Target: Cupin domain-containing protein, MSIETSRPVQQRTVETVSARAVTDEGAAQIQIREVFTGKDGAPTFAMRRFDVAPGGHTPFHVHAWEHEVYILDGEGELRLEDGVRPFKKGDALMVPAGVRHQFAGTQRGSLQFLCMIPVQENC
Starting binder, a nanobody: QVQLQESGGGLVQPGGSLRLSCAASGRTIRGSIASWFRQAPGKEREFVAVAYPRGGRTFYADSVQGRFTVSRDDAKNTVYLQMNSLKPEDTAVYYCAIPEDDDLSFGSQYWGQGTQVTVSA

Predicted structure:
């Protein structure tokens, strides 16, 4: 008897991954590309690329999982209940579960970042 | 239909203990993040605790760390919250939650109806 697993190496050029608008209440001018997720066989975390047009932002919300974020280009701010944390290209941020947060770009520039979140197991 | 049903709430004196349960149906919690939030009158819903699907990993809000313990029984499709050393500021409706879908994108979660916990001298 053999237990067979196929774990091919996967490679994508991010610009070929479909972008979709984030339409959740409180989001504005922001698109997501799901670069690798559980649907692709990623077992631990999903990698998403966000593109934020001038004036754009995520919802200001809270949930039970963390974000690990790397700023690819541009600048903006992380808005929290107790303050604002500016960020720029090359910064990394970790937002723990349960921290209310919003990522926002600037009014004049674009912002691009990677965001990793946990994957849930497929049953 | 995914449904979450909380139970175990009640009236308790400061320093007391309660154990909450959340029974899920329509979807297994195995492999899923499962969590507790609470909402006091006039306040926004706030995070309390999360139980990750693997390794017994848990995480707690600072306000409950060391007093509350979240656990899960995947075979019973149930999440628990043991609340010890209760304080009046723990008075709230307690909700359990699981993510609606796999991508966890922006906090879309199924919620239960809630169970009232009242800590009163």
């Amino acid at each position: 008897m053999s237990i067979e697993t196929s774990r091919p190496v996967q490679q994508r050029t991010v610009e070929t991954v479909s972008a979709r608008a984030v339409t959740d209440e409180g989001a504005a001018q922001i698109q997501i590309r799901e670069v690798f997720t559980g649907k692709d066989g990623a077992p631990t975390f999903a990698m998403r690329r966000f593109d934020v047009a001038p004036g754009g932002h995520t919802p200001f919300h809270v949930h039970a999982w963390e974000h690990e974020v790397y700023i690819l280009d541009g600048e903006g701010e992380l808005r929290l209940e107790d303050g604002v944390r500016p960020f720029k290209k090359g910064d990394a941020l970790m937002v723990p579960a349960g921290v209310r947060h919003q990522f926002a770009g600037t009014q004049r520039g674009s912002l691009q970042f990677l965001c990793m979140i946990p994957v849930q197991e497929n049953c | 239909q995914v449904q979450l049903q909380e139970s175990g709430g009640g009236l308790v004196q400061p320093g007391g203990s309660l154990r909450l349960s959340c029974a899920a149906s329509g979807r297994t919690i195995r492999g899923s993040i499962a969590s507790w939030f609470r909402q006091a009158p006039g306040k926004e819903r706030e995070f309390v605790a999360v139980a990750y699907p693997r390794g017994g990993r848990t995480f707690y809000a600072d306000s409950v760390q060391g007093r509350f313990t979240v656990s899960r029984d995947d075979a019973k499709n149930t999440v628990y919250l043991q609340m010890n050393s209760l304080k009046p500021e723990d008075t709230a409706v307690y909700y359990c939650a699981i993510p609606e879908d796999d991508d966890l994108s922006f906090g879309s979660q199924y919620w239960g109806q809630g169970t009232q916990v009242t800590v009163s001298a």
Every structure and every binding outcome described here was computed, and none was measured in a laboratory. Residues are numbered sequentially along each chain.

The first variant carried one change, Val50 to His, in the binder's second variable loop (CDR2). It was predicted to weaken binding by a large margin, so the parent sequence stayed as it was. In the parent, Val50 rested against the target's Ala64, a small nonpolar residue. With His in its place, the modelling gave no placement of the binder that could be trusted, so there were no new contacts to read. One likely reason is that a bulkier, more polar ring suits this small nonpolar contact poorly.

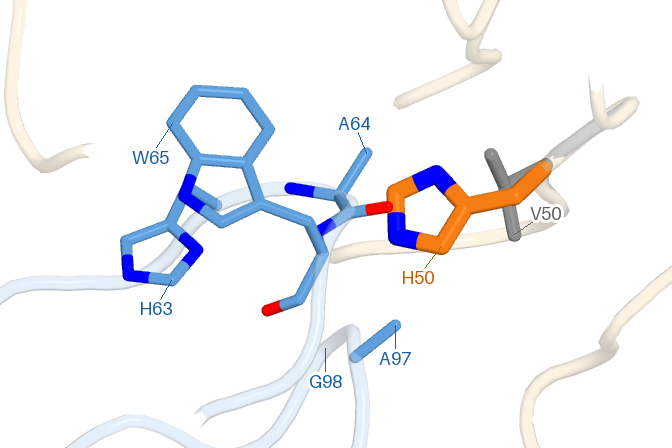
Val50 to His, laid onto the parent's pose, with the old side chain in gray, the new one in orange and the target's His63, Ala64, Trp65, Ala97 and Gly98 in blue. Each close-up shows one of several predicted models, with close polar atoms joined by dashes; the description keeps to bonds found in a majority of the models.

Next came Gly107 to Arg, in the third variable loop (CDR3). Predicted affinity hardly moved, and the parent sequence was kept. Gly107 had only grazed the target's His63 and Trp65, and the long, charged Arg found no lasting partner on the target either. Elsewhere, the model lost the binder's Arg54 packing against Glu121, along with backbone hydrogen bonds from Asp101 to Gln120 and from Leu104 to Trp65. Those losses would suggest weaker binding, yet the prediction stayed level, and the contacts do not explain why.

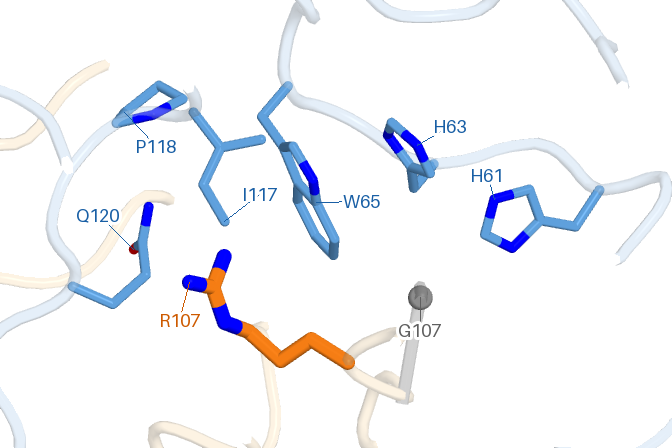
Gly107 to Arg in CDR3, with the target's His61, His63, Trp65, Ile117, Pro118 and Gln120.

Ser105 to Glu, also in CDR3, was expected to bind about as well as the parent sequence, which was not replaced. Ser105 had lightly touched the target's Glu34, Arg48 and Ile117. The new Glu packed against Ile32 instead. A negative side chain here has both an acid and a base nearby, so attraction to Arg48 and repulsion from Glu34 may roughly have offset each other.

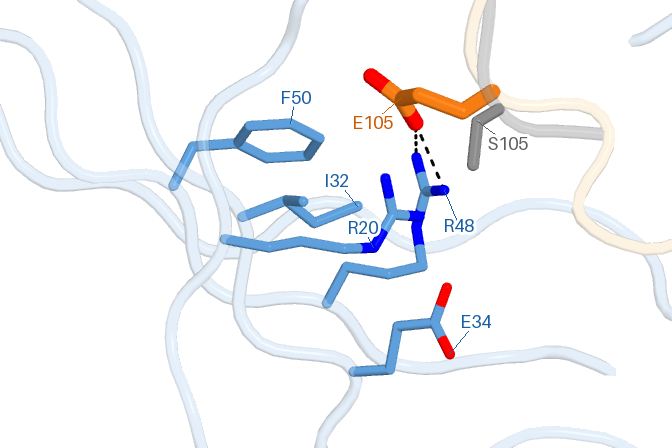
Ser105 to Glu, near the target's Arg20, Ile32, Glu34, Arg48 and Phe50.

The following variant changed Ser108 to Asn, again in CDR3. No real shift in binding was predicted, and the parent sequence remained in place. Ser108 made only slight contact with the target's Trp65; Asn108 made similarly slight contact with Trp65 and Asp24. Swapping one small polar side chain for a somewhat larger one probably mattered little because neither engaged the target firmly.

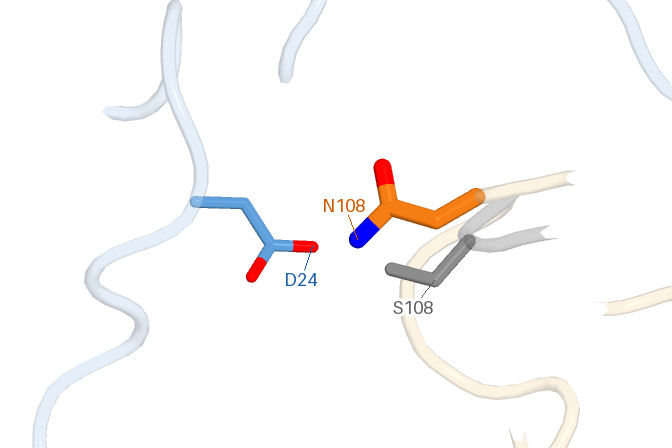
Ser108 to Asn in CDR3, with the target's Asp24.

Gln109 to His, near the end of CDR3, was predicted to strengthen binding, and this variant became the new parent sequence. Gln109 had packed against the target's Trp65. His109 kept that contact, added packing against His63, and formed a side-chain hydrogen bond to the backbone of Ala64. The gain plausibly reflects what a His side chain combines: a flat aromatic ring to lie against other rings, and polar atoms that can hydrogen bond.

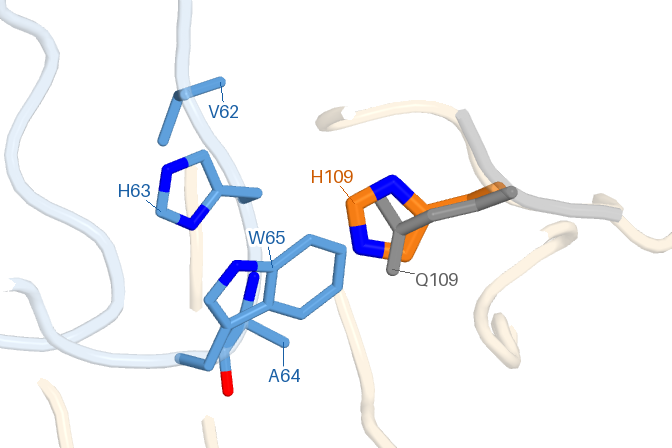
Gln109 to His, with the target's Val62, His63, Ala64 and Trp65.

With His109 now in the parent sequence, position 50 was changed again, this time Val50 to Trp. Predicted affinity fell sharply, and the parent sequence was retained. Val50 still sat against the target's Ala64, whereas the Trp variant gave no binding arrangement the model could support. Trp is nonpolar enough for such a neighbor but far larger than Val, so size is the likelier problem.

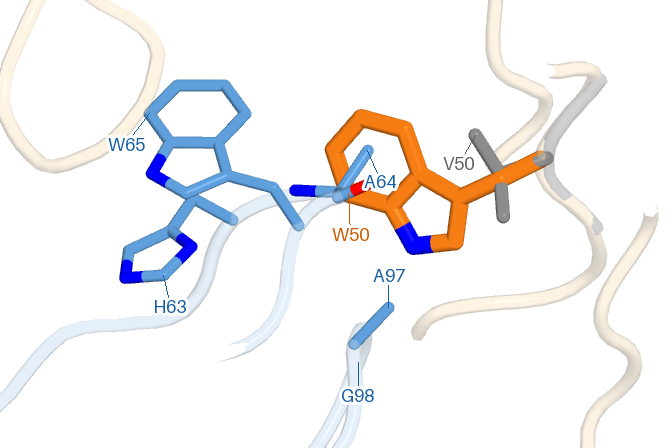
Val50 to Trp, laid onto the parent's pose, with the target's His63, Ala64, Trp65, Ala97 and Gly98.

Tyr52 to Phe, in CDR2, removes a single hydroxyl group. The variant was predicted to bind about as strongly as the parent sequence, which was carried on unchanged. Tyr52 had made a hydrogen bond to the target's Glu66. Phe52 could not, and had only loose contacts with Ala64, Trp65, Glu66 and Pro118. A hydrogen bond between the binder's Ser105 and the target's Glu34 also disappeared from the model. Since the prediction held level, the Tyr52 hydrogen bond may contribute only modestly.

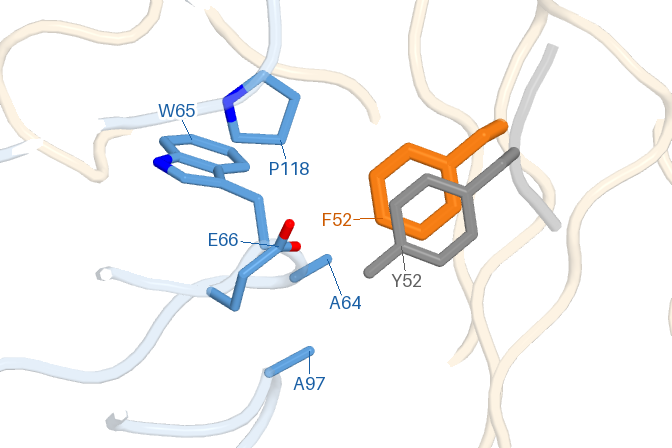
Tyr52 to Phe in CDR2, with the target's Ala64, Trp65, Glu66, Ala97 and Pro118.

The same position was then changed from Tyr52 to Met. Once more the predicted affinity was much the same, and the parent sequence stood. The hydrogen bond to Glu66 was gone again, leaving Met52 in light contact with the target's Ala64 and Glu66. Other contacts were reshuffled: the binder's Phe106 gained packing against Pro59 and His61, while Ser32 lost its hydrogen bond to Gln120, Arg54 its packing on Glu121, and Phe59 its packing on Pro96. These gains and losses may have balanced, though the contacts alone cannot establish that.

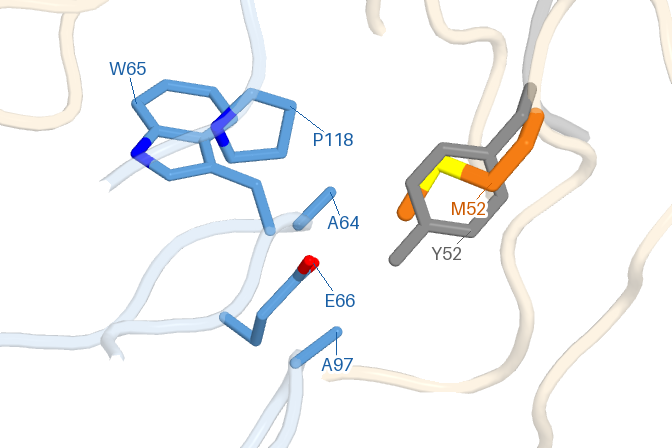
Tyr52 to Met in CDR2, with the target's Ala64, Trp65, Glu66, Ala97 and Pro118.

His109 to Tyr tested another aromatic side chain at the end of CDR3. It was expected to be a much weaker binder, and the parent sequence kept His109. That His had packed against the target's His63 and Trp65 while hydrogen bonding to the backbone of Ala64. No reliable placement emerged for the Tyr variant. Tyr also has a ring and a polar group, so those features alone are evidently not enough; its greater size is a possible cause.

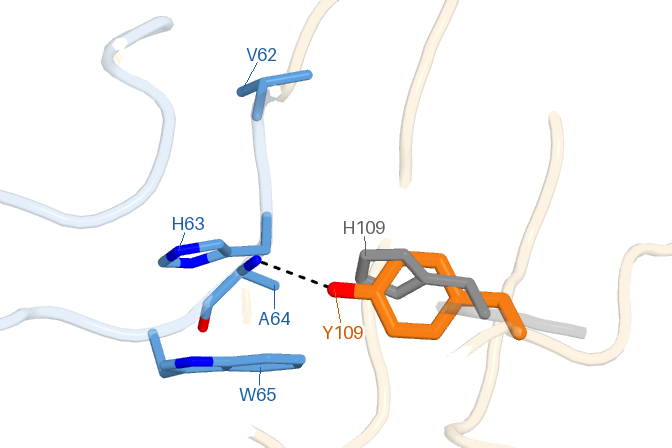
His109 to Tyr, with the target's Val62, His63, Ala64 and Trp65.

Position 50 came up once more, with Val50 to Asp. The computed result was a large loss of affinity, and the parent sequence did not change. In place of Val50's contact with the target's Ala64, the model offered no dependable pose. Asp is close to Val in size but negatively charged, and Ala64 gives a charge nothing to pair with, which probably counted against it.

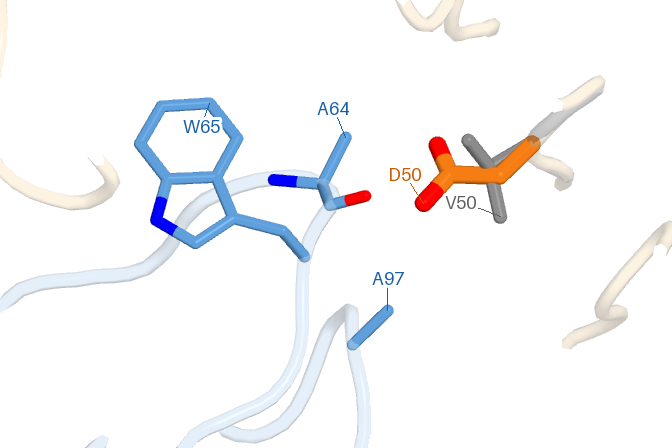
Val50 to Asp, laid onto the parent's pose, with the target's Ala64, Trp65 and Ala97.

Ser108 to Thr left predicted affinity essentially where it was, and the parent sequence continued with Ser108. Both side chains did no more than brush the target's Trp65. Thr adds just one methyl group to Ser, which seems too small an addition to matter at a position with so little contact.

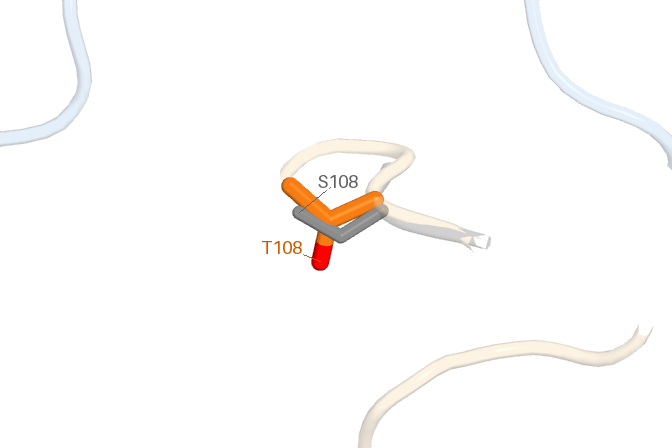
Ser108 to Thr in CDR3, where no target residue lies close enough to be drawn.

In the first variable loop (CDR1), Ser32 was changed to Arg. This variant was predicted to strengthen binding and took over as the parent sequence. Ser32 had hydrogen bonded to the target's Gln120; Arg32 packed against that same residue instead. The likely benefit is reach, since a long side chain can cover more of Gln120 than a short Ser can, although here it came in exchange for a hydrogen bond.

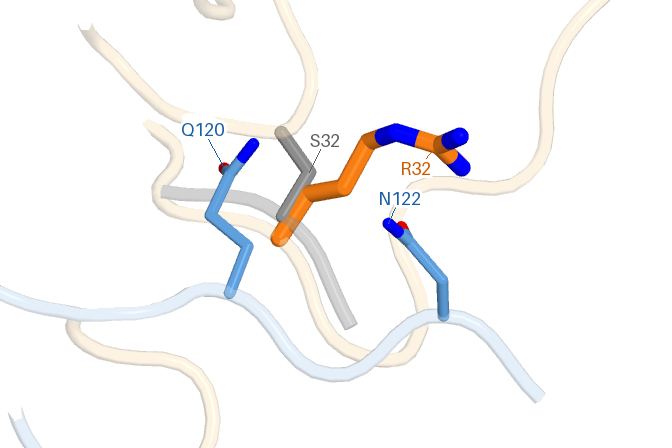
Ser32 to Arg in CDR1, with the target's Gln120 and Asn122.

Two residues earlier in CDR1, and with Arg32 now in place, Arg30 was changed to Leu. Predicted affinity fell, and the parent sequence kept Arg30. That Arg had made slight contact with the target's Glu121, while Leu30 held no lasting contact. The binder's Phe59 also lost its packing against Pro96 and Ala97. Removing a positive charge near an acidic residue may explain part of the drop.

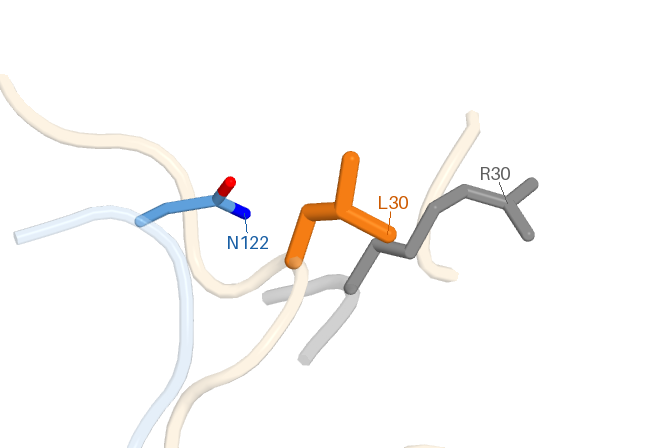
Arg30 to Leu in CDR1, with the target's Asn122.

Phe106 to Ile, in CDR3, was predicted to make little difference, so the parent sequence was left alone. Phe106 had packed against the target's Arg20 and Asp24, and the smaller Ile106 kept only the contact with Asp24. Elsewhere, the binder's Asp103 gained a salt bridge with Lys39, while Asp101 lost its backbone hydrogen bond to Gln120. The new salt bridge may have made up for the lost contacts.

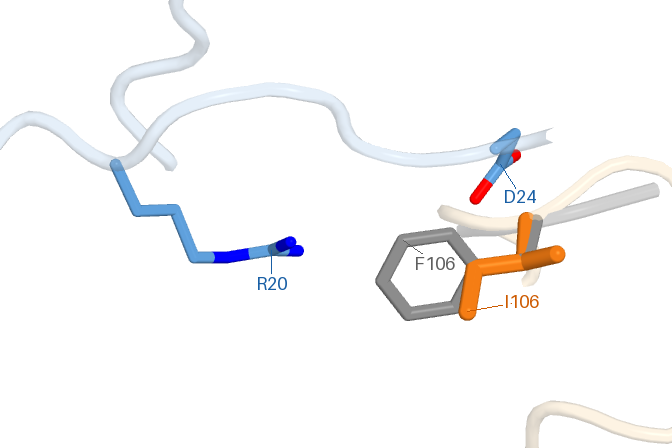
Phe106 to Ile in CDR3, with the target's Arg20 and Asp24.

Ser105 to Asn returned to a CDR3 position seen before. It was expected to be a stronger binder, and it became the parent sequence. Ser105 had hydrogen bonded to the target's Glu34, and Asn105 hydrogen bonded to both Glu34 and Arg48. The binder's Tyr52 also gained packing on Glu66, while backbone hydrogen bonds from Arg45 to Arg100 and from Asp101 to Gln120 were lost, as was Phe106's packing on Arg20. A neutral amide can hydrogen bond with an acid and a base alike, which probably suits this pair better than a second negative charge did.

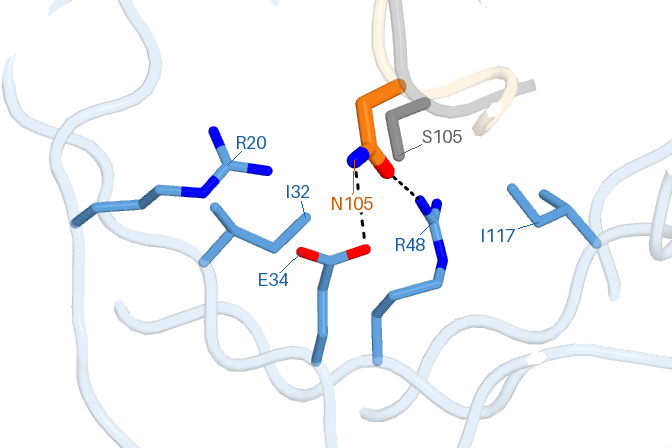
Ser105 to Asn in CDR3, with the target's Arg20, Ile32, Glu34, Arg48 and Ile117.

That variant was the best of the series. It differs from the starting binder by Ser32 to Arg, Ser105 to Asn and Gln109 to His, and is predicted to bind far more strongly, though its modelled interface earns only moderate confidence.

Final binder: QVQLQESGGGLVQPGGSLRLSCAASGRTIRGRIASWFRQAPGKEREFVAVAYPRGGRTFYADSVQGRFTVSRDDAKNTVYLQMNSLKPEDTAVYYCAIPEDDDLNFGSHYWGQGTQVTVSA

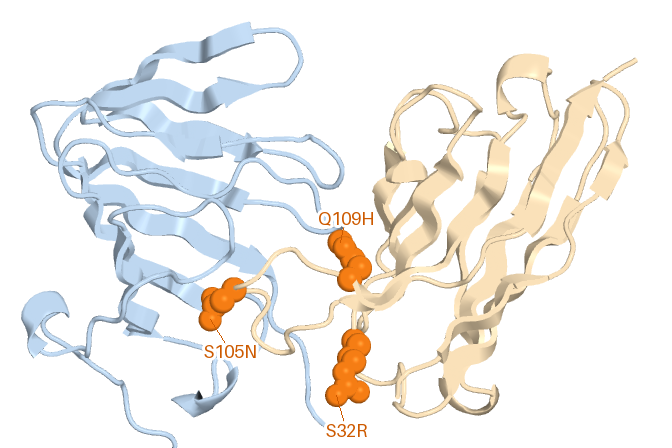
The whole final complex, with the target in pale blue, the binder in pale orange, and the side chains that differ from the start as orange spheres.

What does this target want from a binder? At position 50, beside the target's Ala64, the predictions favor a small nonpolar side chain: Val was kept, while His, Trp and Asp were all predicted to be much worse. At position 109, they favor His, which meets His63, Trp65 and the backbone of Ala64. Gln was predicted to be weaker there, and Tyr far weaker, so an aromatic ring alone is not a safe substitute.

Around the target's Glu34 and Arg48, the predictions favor a neutral side chain able to hydrogen bond with both, as Asn105 does; Glu brought no predicted gain. In CDR1, they favor Arg at position 32, against Gln120, and keeping Arg at position 30, near Glu121, rather than a nonpolar Leu.

Other positions look more forgiving. Tyr52, Phe106, Gly107 and Ser108 each accepted the changes tried with little predicted effect, which makes them poor places to expect large gains from similar swaps. Several further contacts appear in the final model but were never tested by a change: Glu44's salt bridge with Arg100, Arg54's with Glu121, Phe47 and Phe59 against the nonpolar stretch around Ala97, and Ile33 and Leu104 against Trp65 and Pro118. Keeping them is a sensible default, not a demonstrated need.